The binder covers a patch of superoxide dismutase from Paniceae grasses where exposed strands, carrying a mix of charged and hydrophobic side chains, meet the neighboring loops.

Target sequence: MAGKAGGLKGVALIGGGANSTVAGALHFFQDPSTGYTEVRGRVTGLSPGMHGFHIHVFGDTTNGCNSTGPHFNPHNKPHGAPIDDQRHVGDLGNIVANKDGVAEVLIRDLQISLSGPHSILGRAVVVHADPDDLGRGKHACITTAIIL

The starting design is a 93-residue minibinder: EKEKKLKINGFDVKAEVEEEEYEDGEYIFIFVELSKGKKKPLPNFGYNYYYDDEYDEYNKELIKKIKDKELKKAFKKIAKLISLKNYKKFFKQ

A model of the two together, with the target as the first chain:
């Protein structure tokens, strides 16, 4: 009795960086009947516009984003958009901040999971300064949080 | 809350809308799922609107990245039905 009748949950608390105004909370919920993982929350302090939004391999924030490793890619796929079959599992696209720097996030995804060998629990969510696009190098990452 | 199921171009379509009011405005989230036959849902994504249309450009970019031509055509058709201007009418029918 793993207590999973209502699904699996996770949370990432964004903020606490010495020189970052970015803050927020992201809640993860996985519905076992559908297999979707929902990411819901609010991130504030962002510049207006699109920001890359990814799951990275390591929940190690001891050196900010630099310690979180690459995009979570357990199936060795190329970088892609969320709607591609060929993408990193961690490729969640962009979140959009309004003119006040607030991004309201609601993502439902079939590739990320809170269970099994490729669970994202204990890994990191990363918000980038720039929009996600194919072929982009790392960062600038502006914030990260461990998914617990 | 509100959910609508229909067929578009041979795909089974499930659309759901959530309207959330916060101090900084109203946010509209529309999730669209397409499937065909007995297979698991096809690659999908949510449509998010802040009460202006800024998010609409991101949704258009996502649709452009769809490689399957039939799927892209269906999402283009769905996108017109669930646009910020039209979605209330769409979910009331």
């Amino acid at each position: 009795m793993a207590g999973k009748a209502g699904g699996l949950k996770g949370v990432a608390l964004i903020g606490g960086g010495a020189n970052s105004t970015v803050a927020g909370a992201l809640h993860f919920f996985q519905d076992p009947s559908t297999g979707y993982t929902e990411v819901r929350g609010r991130v504030t302090g962002l510049s207006p516009g699109m920001h890359g939004f990814h799951i990275h391999v390591f929940g190690d924030t001891t050196n900010g984003c630099n310690s979180t490793g690459p995009h979570f890619n357990p199936h060795n796929k190329p970088h892609g958009a969320p709607i591609d079959d060929q993408r990193h599992v961690g490729d969640l696209g962009n979140i959009v901040a309004n003119k006040d720097g607030v991004a309201e996030v609601l993502i439902r995804d079939l590739q990320i999971s809170l269970s099994g060998p490729h669970s994202i629990l204990g890994r990191a969510v990363v918000v980038h300064a720039d929009p996600d696009d194919l072929g982009r190098g790392k960062h600038a990452c502006i914030t990260t949080a461990i998914i617990l | 809350e509100k959910e609508k199921k229909l067929k578009i171009n041979g795909f089974d379509v499930k659309a759901e809308v959530e309207e959330e009011e916060y101090e900084d405005g109203e946010y509209i989230f529309i999730f669209v799922e397409l499937s065909k036959g007995k297979k698991k849902p096809l690659p999908n994504f949510g449509y998010n609107y802040y009460y202006d249309d800024e998010y609409d450009e991101y949704n258009k970019e996502l649709i452009k990245k769809i490689k399957d031509k039939e799927l892209k055509k269906a999402f283009k058709k769905i996108a017109k039905l669930i646009s910020l201007k039209n979605y209330k009418k769409f979910f009331k029918q």

Every structure and effect on binding here is computed from a model's assessment of the interface, and none is measured.

What happens with valine in place of the binder's Phe31?

Prediction: The design ranks far worse than the start. Phe31, in the binder's third strand, rests against target Arg108, whereas the valine variant cannot be placed reliably on the target. An aromatic ring offers a broad face to an arginine side chain, and valine is probably too short to replace it. The start remains the incumbent.

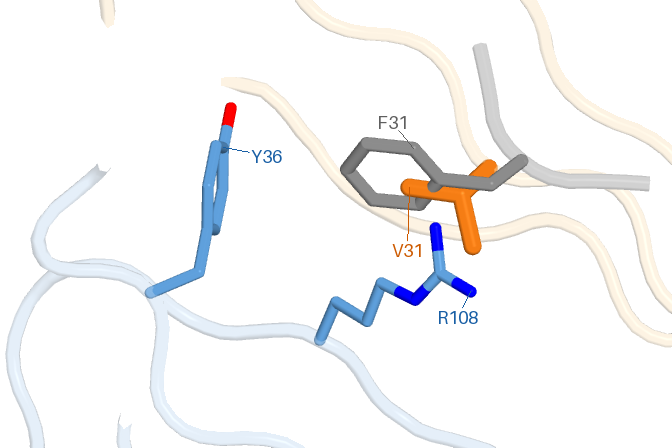
Valine in place of binder Phe31, with the old side chain in gray, the new one in orange, and target Tyr36 and Arg108 in blue. Only one of the repeated predictions is pictured each time, with dashes for its possible hydrogen bonds; the description keeps to bonds found in a majority of the models.

How does histidine fare in place of the same Phe31?

Prediction: It is strongly disfavored by the calculation. The packing against target Arg108 gives way to an uncertain binding mode, so phenylalanine stays. Taken with valine, this suggests that the position needs both size and hydrophobicity, which a small polar ring lacks.

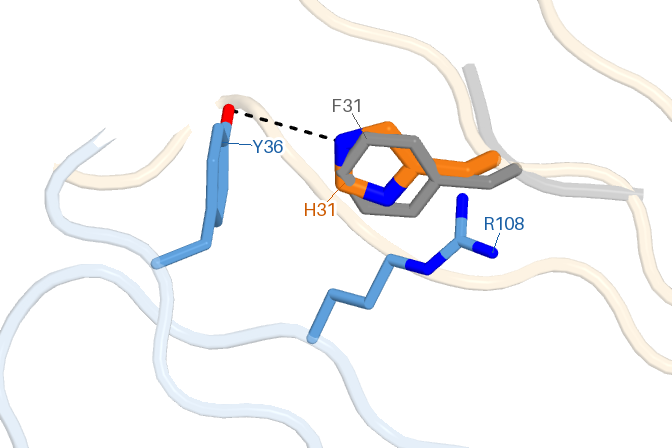
Histidine in place of binder Phe31, with target Tyr36 and Arg108.

What about arginine in place of the binder's Tyr22, together with leucine in place of Pro43?

Prediction: The pair comes out far behind and is dropped. In the incumbent, loop residue Tyr22 lies against target Glu104, and Pro43, in the fourth strand, meets target Ile83. The variant has no dependable modelled position, and the loss cannot be assigned to either substitution alone.

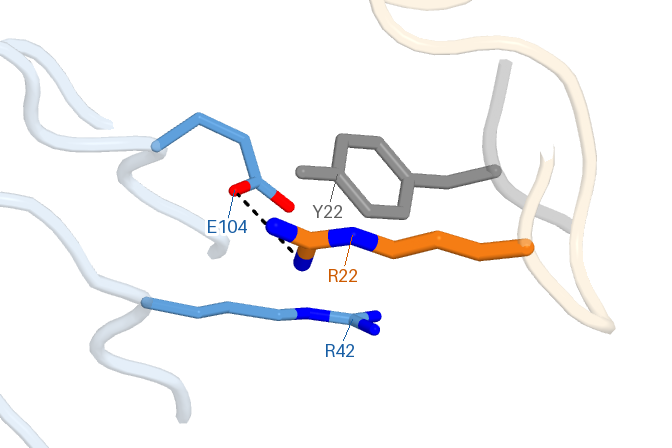
Arginine in place of binder Tyr22, shown with target Arg42 and Glu104.

What follows from arginine in place of the binder's Asn48?

Prediction: This is computed to be highly unfavorable, and asparagine stays. Asn48, in the fourth strand, only grazes target Leu106, yet with arginine there the model finds no convincing complex. A long, charged side chain may be hard to accommodate here, though so slight a contact does not explain so large a loss.

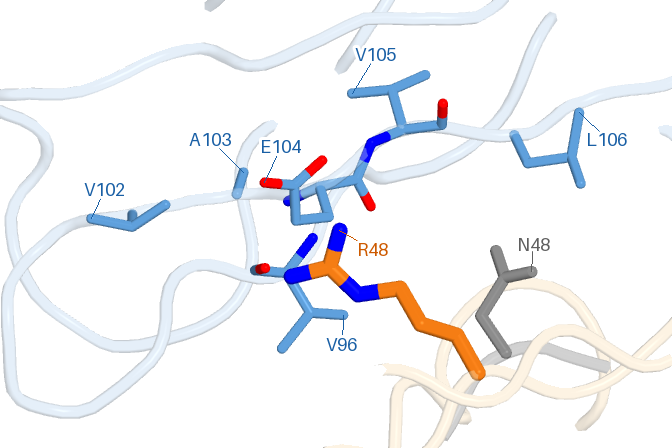
Arginine in place of binder Asn48, overlaid on the incumbent's pose, with target Val96 and Val102 through Leu106.

How does the binder respond to histidine in place of Tyr58?

Prediction: It ranks worse, so tyrosine is retained. From the binder's first helix, Tyr58 nestles against target Met50, Asn94 and Val96 and forms a hydrogen bond with the Asn94 backbone. The histidine variant's placement is unresolved. Its shorter side chain presumably cannot cover the same surface while also reaching that backbone.

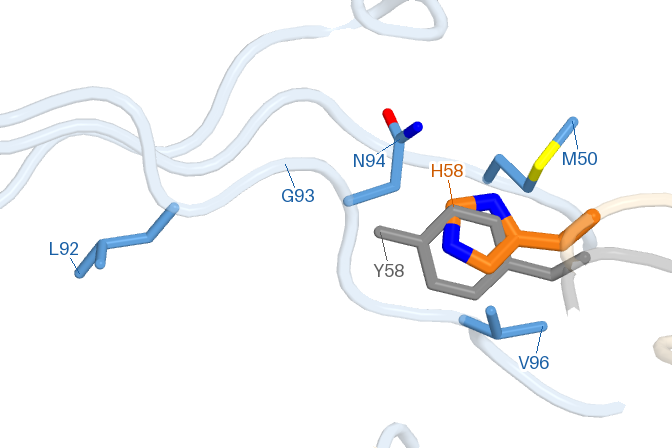
Histidine in place of binder Tyr58, with target residues including Met50, Asn94 and Val96.

What of glutamate in place of the binder's Asn44, with methionine in place of Ile63?

Prediction: The combination is predicted to be strongly deleterious and is not kept. Asn44, in the fourth strand, hydrogen-bonds to target Tyr36, while Ile63, in the first helix, has no consistent target partner. No trustworthy arrangement emerges for the variant. The new charge could disturb the interface, or methionine could alter the binder's own packing, but this design cannot separate the two.

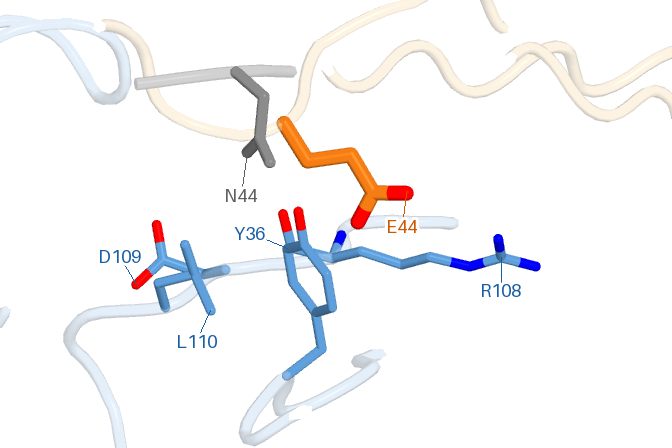
Glutamate in place of binder Asn44, overlaid on the incumbent's pose, with target Tyr36, Arg108, Asp109 and Leu110.

What happens with arginine in place of the binder's Lys40 and methionine in place of Pro41?

Prediction: The design comes out ahead and becomes the incumbent. Both positions lie in the fourth strand. Lys40 has no lasting contact, whereas binder Arg40 hydrogen-bonds to the backbone of target Thr34 and leans on target Leu110. Pro41 brushes target Tyr36 and Leu110, and Met41 brushes only the latter.

Nearby, binder Leu42 gains packing against target Tyr36 and Leu110, and binder Asn44 against target Ile107. In exchange, binder Glu18 loses its salt bridge to target Arg108, and binder Glu33 loses its hydrogen bond and packing with target Tyr36. The strand may settle better onto a hydrophobic patch, although neither substitution can be credited alone.

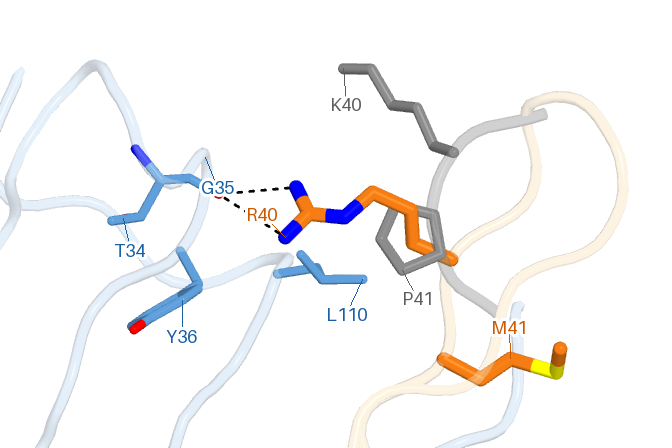
Arginine and methionine in place of binder Lys40 and Pro41, with the earlier binder overlaid on the variant's pose beside target Thr34, Gly35, Tyr36 and Leu110.

How does histidine do in place of the binder's Asn48?

Prediction: It is predicted to be neutral, and the incumbent stands. Asn48 now skims target Glu104, while histidine makes no persistent contact. The position seems to contribute little directly. Arginine's poor result there comes from an earlier incumbent, so either the side chain or its surroundings could account for the difference.

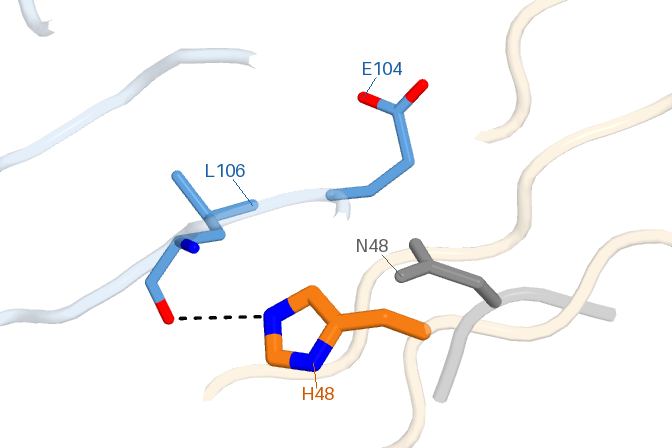
Histidine in place of binder Asn48, with target Glu104 and Leu106.

What does histidine do in place of the binder's Tyr27?

Prediction: The design ranks about level with the incumbent, which keeps its tyrosine. In the third strand, Tyr27 sits against target Glu104, while histidine makes only glancing contact with target Arg42 and Glu104. The fuller packing appears dispensable in this setting.

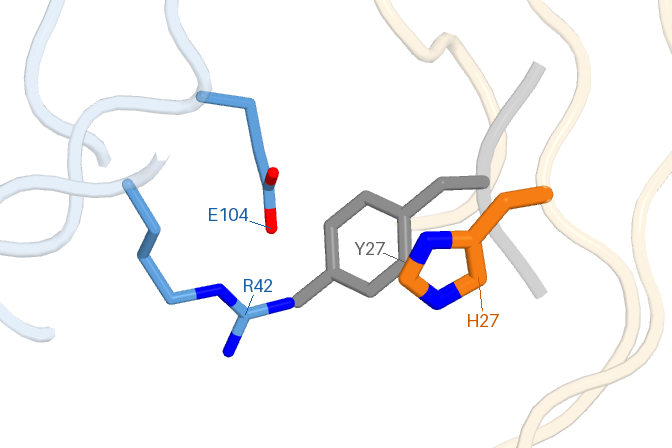
Histidine in place of binder Tyr27, shown with target Arg42 and Glu104.

What about arginine in place of the binder's Tyr22, this time alone?

Prediction: It is favored by the calculation and carried forward. In the incumbent, Tyr22 merely grazes target Arg42. Arginine forms a salt bridge with target Glu104, which plausibly outweighs its closeness to the like charge of Arg42. The same substitution belongs to an earlier losing pair, but both the accompanying change and the incumbent differ there.

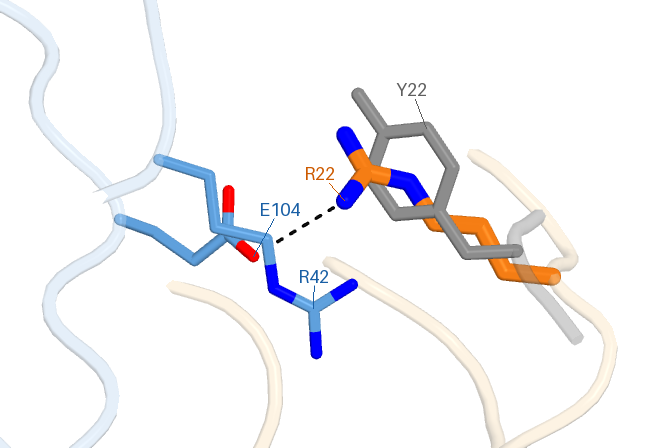
Arginine in place of binder Tyr22, with target Arg42 and Glu104.

What follows from serine in place of the binder's Lys65?

Prediction: The design ranks better and takes over as incumbent. Lys65, in the first helix, lightly touches target Leu134, and serine has no regular partner in this design. The contacts do not explain the gain, though removing a long, charged side chain beside a hydrophobic residue might help.

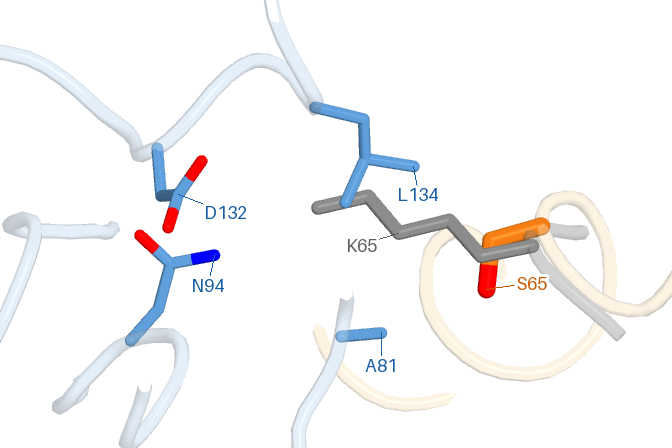
Serine in place of binder Lys65, with target Ala81, Asn94, Asp132 and Leu134.

How does leucine fare in place of the binder's Met41?

Prediction: The calculation has no clear preference, so methionine stays. Met41 just reaches target Leu110, and leucine makes similarly faint contact with target Ile83 and Leu110. Either hydrophobic side chain seems adequate for such a light role.

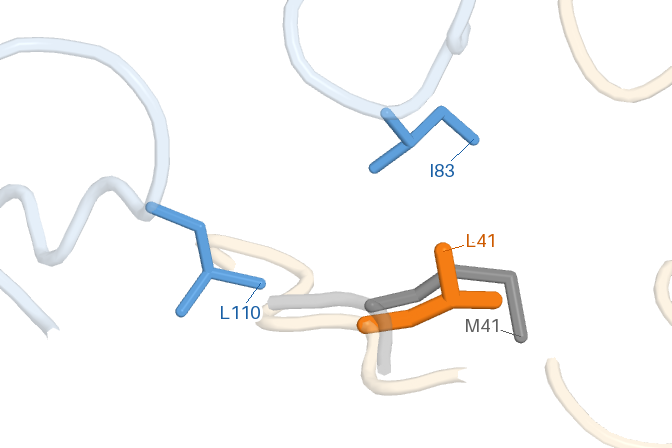
Leucine in place of binder Met41, shown with target Ile83 and Leu110.

What happens with threonine in place of the binder's Glu54?

Prediction: The effect is computed to be neutral, and glutamate remains. This first-helix position trades packing against target Pro48 and Gly49 for packing against target Val96 and Asn98. One set of contacts may simply compensate for the other.

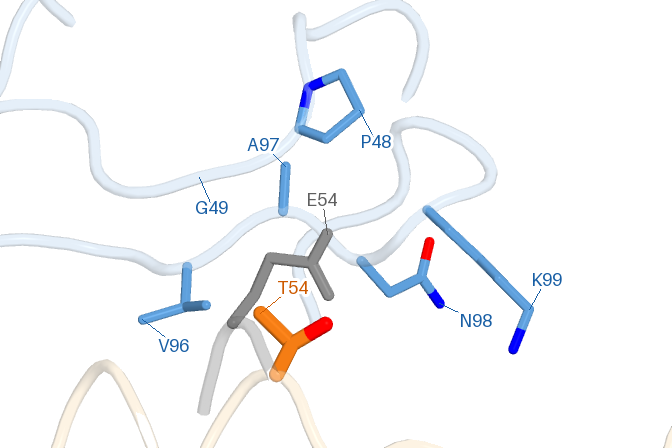
Threonine in place of binder Glu54, with target Pro48, Gly49 and Val96 through Lys99.

And threonine in place of the binder's Glu61?

Prediction: It comes out roughly even, leaving the incumbent unchanged. Both side chains rest against target Met50 from the binder's first helix, which suggests that this contact does not depend on a negative charge.

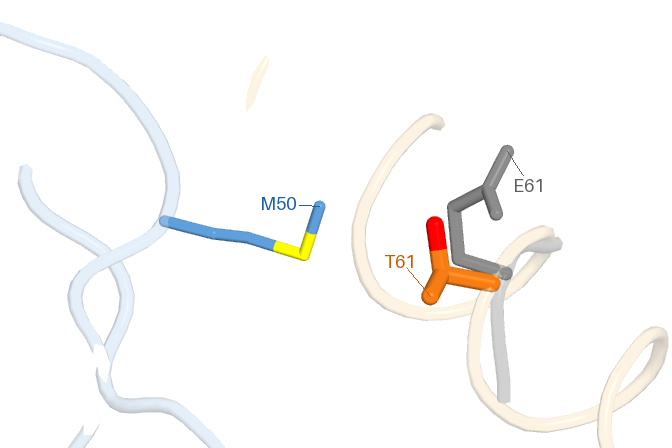
Threonine in place of binder Glu61, with target Met50.

What does leucine do in place of the binder's Pro43, as a single substitution?

Prediction: It is predicted to be beneficial and is kept. Pro43 by now scarcely reaches target Ile83, whereas leucine packs against it, a natural match between branched hydrophobic side chains. Elsewhere, binder Glu20 gains a salt bridge to target Arg40, and binder Glu18 gains packing with target Leu106 while nearing the like charge of target Glu38. Binder Leu42 loses contact with target Tyr36 and Asp109. Better coverage of Ile83 is a likely reason for the gain, though these other shifts may contribute. Binder Arg22 and Leu43 together fare poorly in the starting design, so their benefit probably depends on the intervening substitutions.

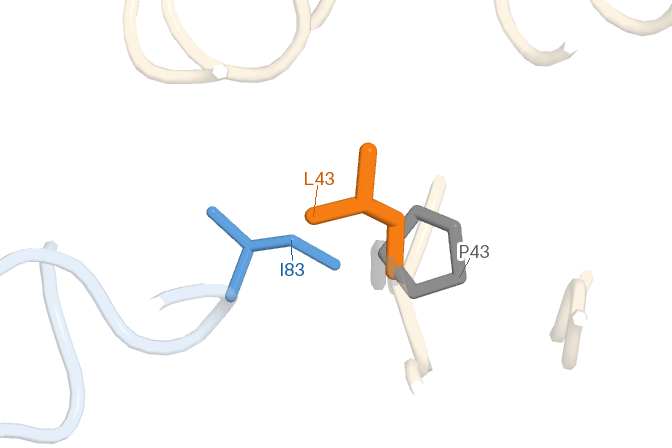
Leucine in place of binder Pro43, with target Ile83.

This design is the best overall, ranking far better than the start, with a confidently predicted interface. It carries Arg22, Arg40, Met41, Leu43 and Ser65.

Final sequence: EKEKKLKINGFDVKAEVEEEEREDGEYIFIFVELSKGKKRMLLNFGYNYYYDDEYDEYNKELIKSIKDKELKKAFKKIAKLISLKNYKKFFKQ

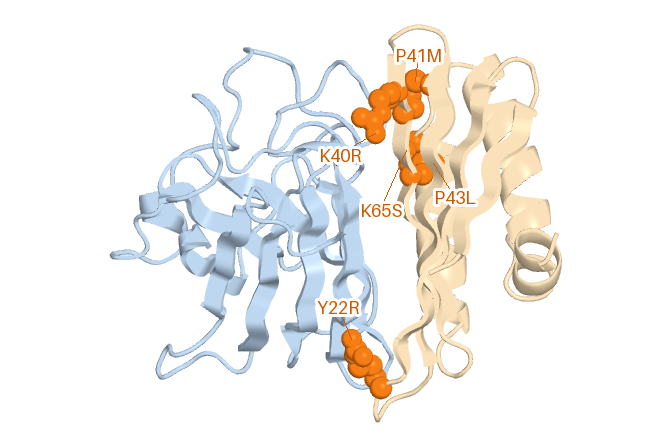
The whole final complex, with the target in pale blue, the binder in pale orange and the side chains that differ from the start as orange spheres.

What does this target want from a binder?

The predictions favor large aromatic side chains at binder positions 31 and 58: phenylalanine against target Leu106 and Arg108, and tyrosine against target Met50, Asn94 and Val96. Along the binder's fourth strand, they favor Arg40 reaching the backbone of target Thr34, followed by hydrophobic residues at positions 41 to 43 covering target Ile83 and Leu110. In that setting, binder Arg22 pairs with target Glu104, while acidic binder residues meet target Arg40, Arg42 and Arg108.

The predictions argue against valine or histidine at binder position 31, histidine at 58, arginine at 48, and glutamate at 44 combined with methionine at 63, at least in the starting design.